Side-chain changes in a minibinder against a Desulfovermiculus protein

Target, a pyridoxamine 5'-phosphate oxidase family protein from Desulfovermiculus: MQIQDLPLEPRKREPSGEQEKAFLDRIRSFLGEQRTLILATCQDSVPTCNLMSFAPVPDGFSLVLVTPENSRKSKTLHRNGNVSLLVMDKAALAQDLKNGTAVTLNGRARAVVDQERLDLAEVFIRRNPDLEAFARHDQSTLFRIDIHHLVAVTNFQELTELTIQS

Starting binder, 75 residues: DRLPRLAGDNTPEAERRQRRIVRRAREGARRHSPPAAAAVEEFIRRMASLFETAEDFRRGVRLLAAIVGFEFDDD

The site centred on the target's Pro129 to Phe134 segment, which included the acidic Asp130 and Glu132. Leu51, Pro68, His137 and Gln139 lay nearby. The binder faced this surface with its second and third helices and the end of its first. All structures and effects described here came from computation, not from experiment. Each mutant was made from the best design so far and compared with it, and all changes were in the binder.

1. Under the E42I and G69D changes, interaction with the target was predicted to be strongly disfavoured. Glu42, in helix 2, had hydrogen-bonded to the backbone of the target's Glu132 and Ala133, while the loop residue Gly69 had only grazed its Lys73. The mutant could not be placed reliably. Isoleucine cannot form side-chain hydrogen bonds, although either change may have been responsible.

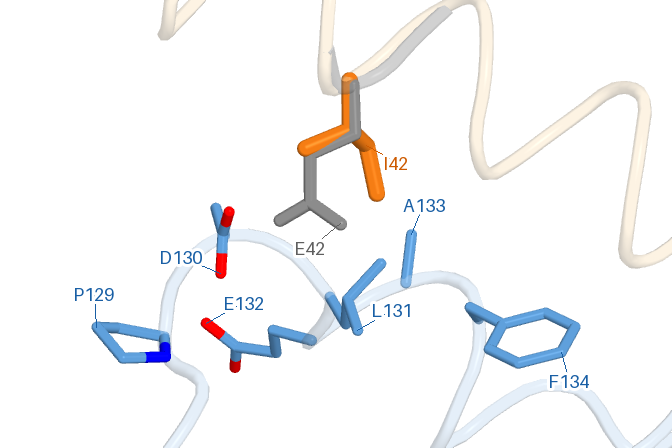
E42I overlaid on the earlier pose near Glu132 and Ala133, with the old side chain in gray, the new one in orange and target residues in blue. Here and below, any dashes link polar atoms that lie close in one sampled model; the text counts only contacts that most of the models share.

2. Given P35L and L64K, the model expected greatly diminished binding and found no convincing docked arrangement. Pro35, at the start of helix 2, had nestled against the target's Pro68, Phe134, His137 and Gln139. Leu64, in helix 3, had brushed its Leu131. Losing the compact proline ring or putting a charge beside a hydrophobic residue could each have been costly.

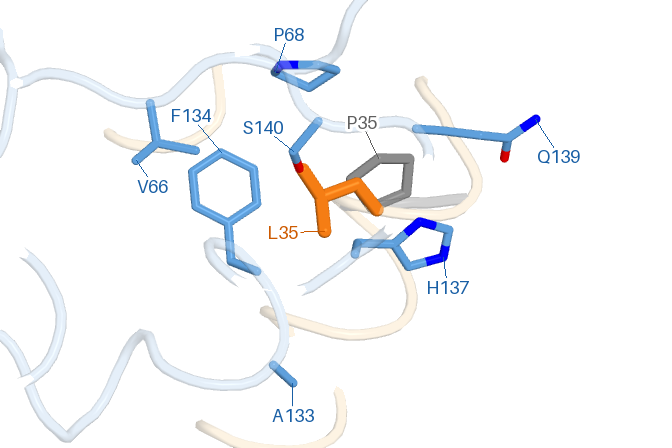
P35L overlaid on the earlier pose, with target Pro68, Phe134, His137 and Gln139.

3. For M47A, predicted binding persisted essentially unchanged, and the starting design was retained. Met47, in helix 2, had rested against the target's Asp130, whereas alanine made no lasting contact. A nonpolar side chain evidently gained little from touching this acidic residue.

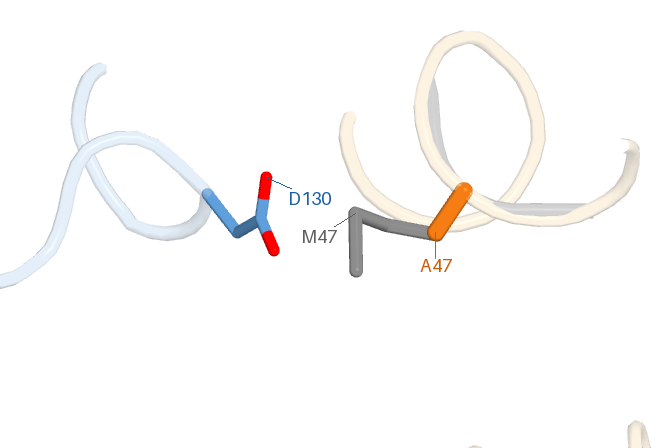
M47A and target Asp130.

4. Computed affinity following R46I and I67V turned out much lower, with no dependable binding position. Arg46, in helix 2, had formed a salt bridge with the target's Glu132 and a hydrogen bond to its Pro129 backbone. Isoleucine could supply neither. In helix 3, valine also shortened the Ile67 side chain that had lain against the target's Leu51, so the two effects could not be separated.

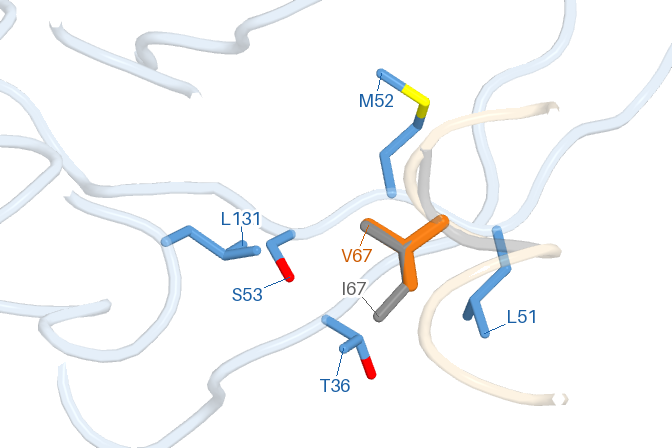
I67V overlaid on the earlier pose, with target Leu51, Met52 and Ser53.

5. In the R46H mutant, modelled recognition of the target was poorer. Histidine kept neither the salt bridge to the target's Glu132 nor the hydrogen bond to Pro129. Being shorter than arginine and mostly uncharged, it probably lacked the reach and charge that this position needed.

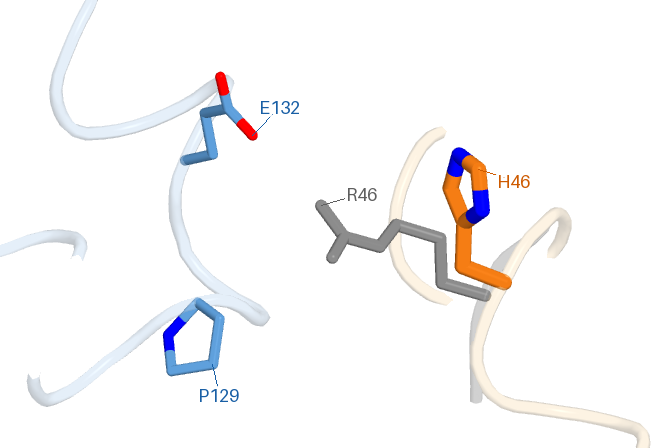
R46H with target Pro129 and Glu132.

6. E42R amounted to a large downgrade in predicted binding, and the mutant's placement was uncertain. Glu42 had sat close to the target's like-charged Glu132, so a positive residue might have seemed a natural fit. However, it had also lain tight against the target backbone, where the longer arginine perhaps could not be accommodated.

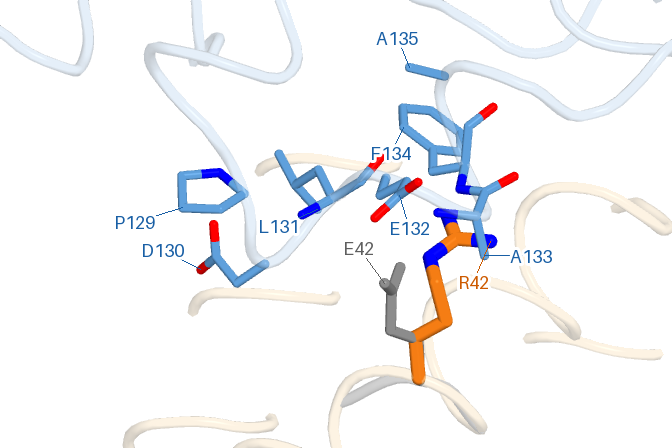
E42R overlaid on the earlier pose, with target Pro129 to Ala135.

7. With A38L, interaction was computed to be heavily disfavoured. Ala38, in helix 2, had only lightly touched the target's Ala133 and His137, yet leucine left the binder without a credible docked position. The light contact probably reflected a narrow gap with little room to fill.

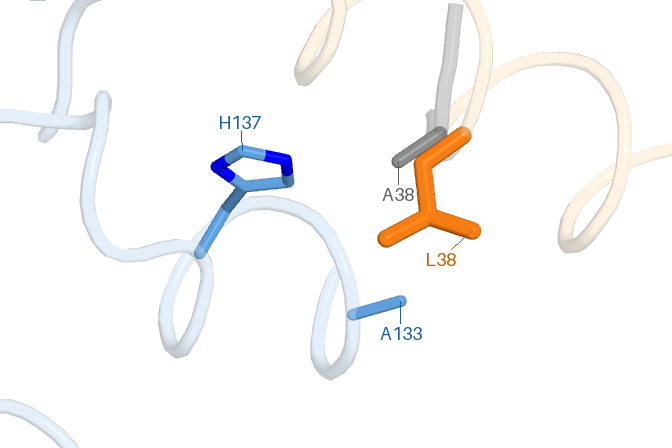
A38L with target Ala133 and His137.

8. Given A38V and V68W, the model expected far weaker binding and could not settle on a complex. Valine added a branch at position 38, beside the target's Ala133 and His137. Tryptophan replaced Val68 of helix 3, which had leaned on the target's Phe134. Crowding at either position was plausible.

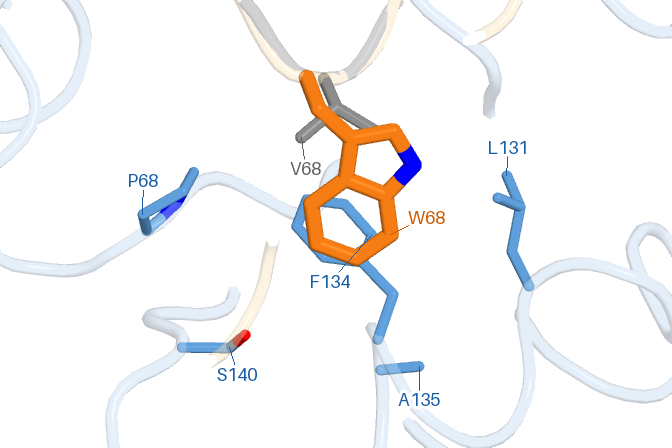
V68W overlaid on the earlier pose, with target Leu131 and Phe134.

9. For A39Q with V68A, predicted binding deteriorated sharply, again without a trustworthy placement. Ala39 and Val68 had both contacted the target's Phe134, from helices 2 and 3 respectively. One became larger and polar while the other shrank, and either may have spoiled the nonpolar fit around the ring. The starting design remained the best so far.

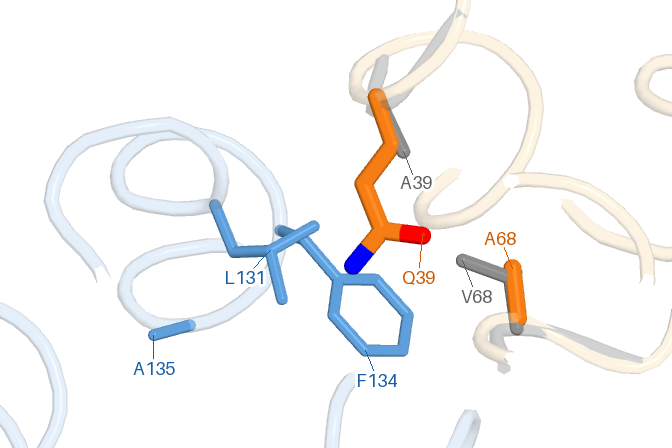
V68A and A39Q overlaid on the earlier pose, with target Leu131, Phe134 and Ala135.

10. Predicted affinity following E42Q and M47R turned out higher, and this mutant became the best design so far. Gln42 hydrogen-bonded to the backbone of the target's Pro129, Asp130 and Ala133. It matched glutamate in size but could donate hydrogen bonds and carried no charge to repel Glu132. Arg47 kept methionine's contact with the target's Asp130 and added a salt bridge. Either change could have supplied the gain, which came despite the loss of hydrogen bonds from the binder's Arg46 to Pro129 and from its Ile67 backbone to Lys73.

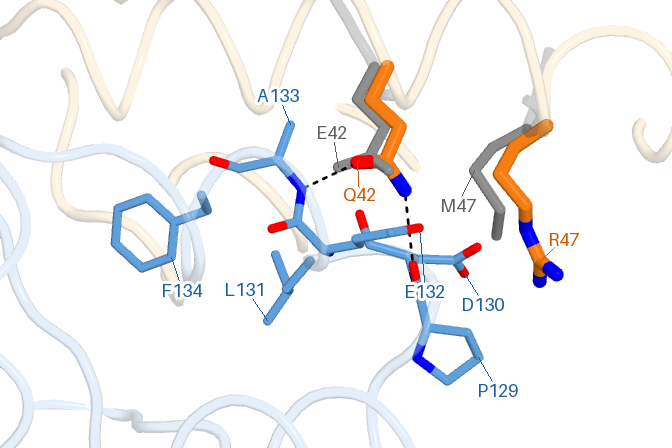
E42Q and M47R with target Pro129 to Phe134.

11. In the Q42Y mutant, computed recognition was much poorer. Tyrosine lay against the target's Asp130, Glu132 and Ala133 but made none of glutamine's backbone hydrogen bonds, and the binder's Arg46 lost its salt bridge to Glu132. Together with E42R, this suggested that position 42 needed a polar side chain of moderate size.

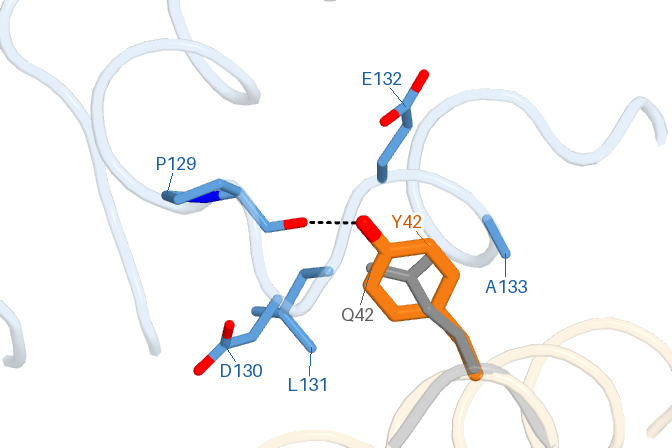
Q42Y with target Asp130, Glu132 and Ala133.

12. L50Q was an upgrade to predicted binding and was carried forward. Neither leucine nor glutamine at this helix 2 position made persistent contact with the target, so the contacts did not explain the gain.

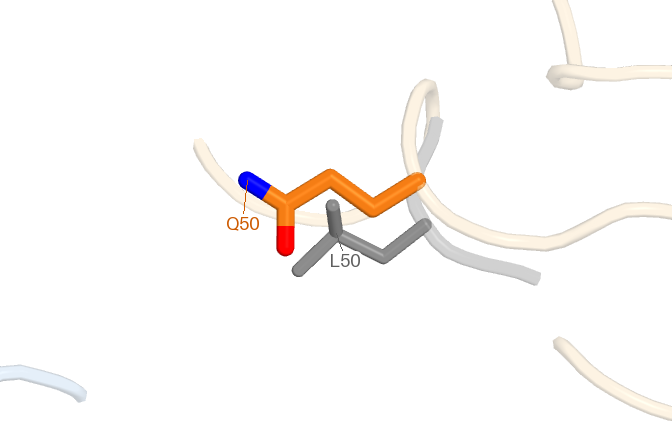
L50Q, with no target residue close enough to be drawn.

13. Under A36I and L64W, the modelled interaction was strongly disfavoured. Both replaced marginal contacts with fuller ones: Ile36, in helix 2, met the target's Pro68 and Phe134, and Trp64 met its Asp130 and Leu131. The binder's Arg46 also regained its hydrogen bond to Pro129. However, its Ser33 and Pro35 came away from Pro68, and Gln42 lost its bond to Asp130. The added bulk appeared to have shifted the binder out of a better fit.

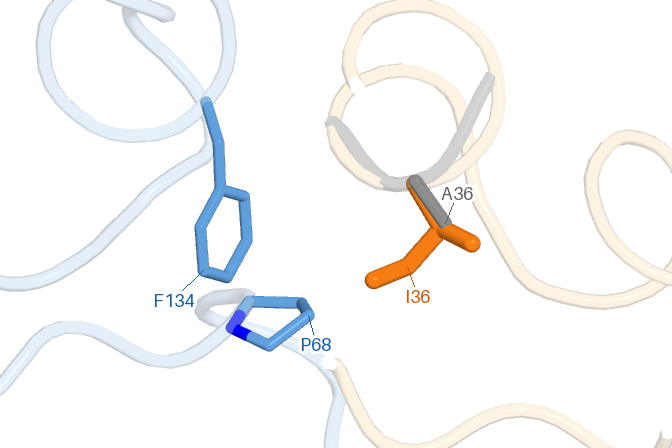
A36I with target Pro68 and Phe134.

14. Given Q18L and A66E, the model expected improved binding, and both changes were kept. Position 18, in helix 1, had no consistent target contact before or after. Glu66, in helix 3, only skimmed the target's Leu51, as alanine had. The contacts offered no explanation, and neither change was tested alone.

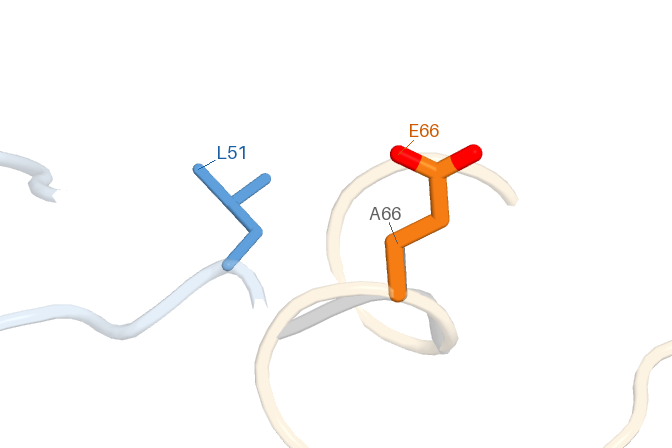
A66E and target Leu51.

15. For R17E with E71D, predicted binding stayed about the same, and the changes were not kept. Position 17 in helix 1 and position 71 in the final loop made no regular contact with the target in either form. The binder's Glu66 settled more closely against the target's Leu51, without evident benefit.

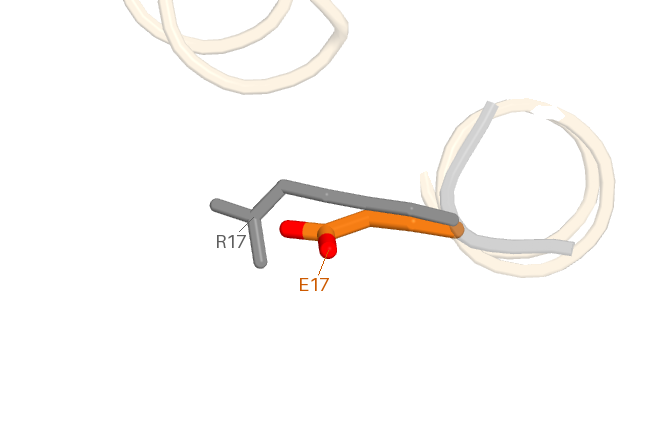
R17E, with no target residue close enough to be drawn.

16. Computed affinity following R47H turned out lower. Histidine still touched the target's Asp130 and hydrogen-bonded to it, but the salt bridge was gone. Since methionine and alanine had earlier performed alike here, positive charge seemed to matter more than contact alone.

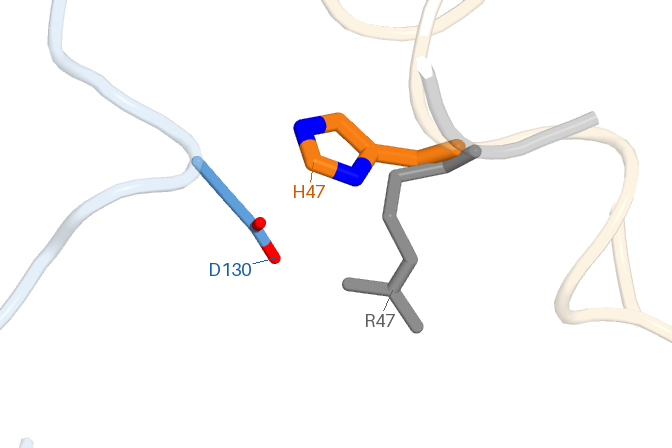
R47H and target Asp130.

17. In the mutant carrying A36T and A38S, predicted recognition was far poorer. Thr36 grazed the target's Pro68 as well as Phe134, and Ser38 remained in light contact with its Ala133 and His137. Such small differences did not account for the loss, although hydroxyl groups may have been poorly suited to these close quarters.

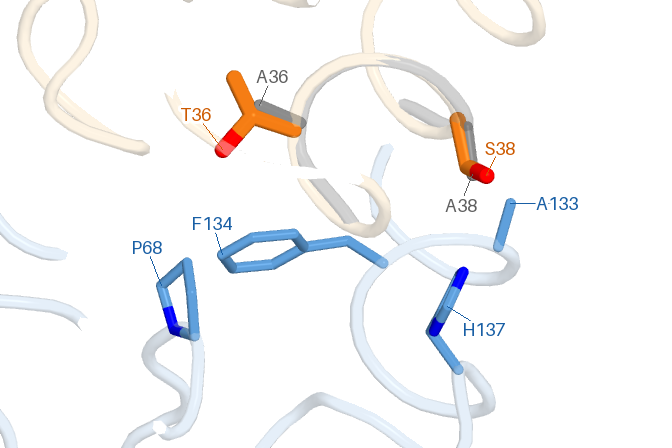
A38S and A36T with target Pro68, Ala133, Phe134 and His137.

The best design overall came from mutant 14. It carried Q18L, E42Q, M47R, L50Q and A66E, had a confidently modelled interface, and was predicted to bind far better than the starting design.

Final binder: DRLPRLAGDNTPEAERRLRRIVRRAREGARRHSPPAAAAVEQFIRRRASQFETAEDFRRGVRLLAEIVGFEFDDD

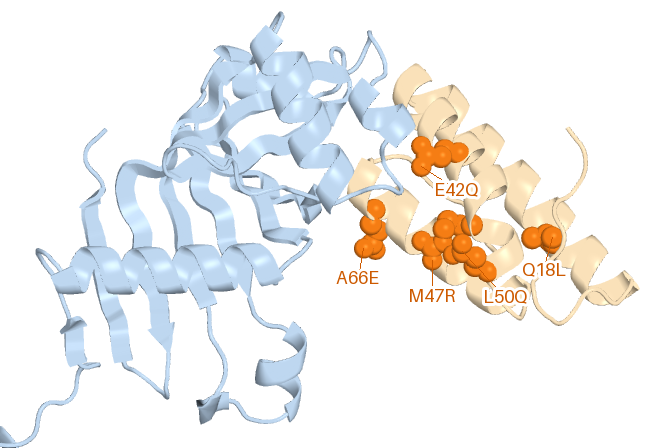
The final complex, with the target in pale blue, the binder in pale orange and side chains that differ from the start as orange spheres.

The predictions favoured a binder that met the target's Pro129 to Ala133 stretch with polar side chains from helix 2. Position 42 was best served by a neutral, medium-sized glutamine bonding to the backbone. Positions 46 and 47 were best served by arginines paired with the target's Glu132 and Asp130, respectively.

The rest of the interface relied on close packing. The binder's Pro35, Ala39 and Val68 surrounded the target's Phe134, residues 32 to 35 covered its Pro68 and Gln139, and Ile67 lay on its Leu51 and Ser53. Gln50 and the pairing of Leu18 with Glu66 were also favoured, for reasons the contacts did not reveal.

The predictions argued against arginine or tyrosine at 42, histidine at 46 or 47, and leucine in place of Ala38. They also favoured leaving Pro35, Ala36, Ala39, Leu64, Ile67 and Val68 as they were, although these positions were only ever changed alongside another.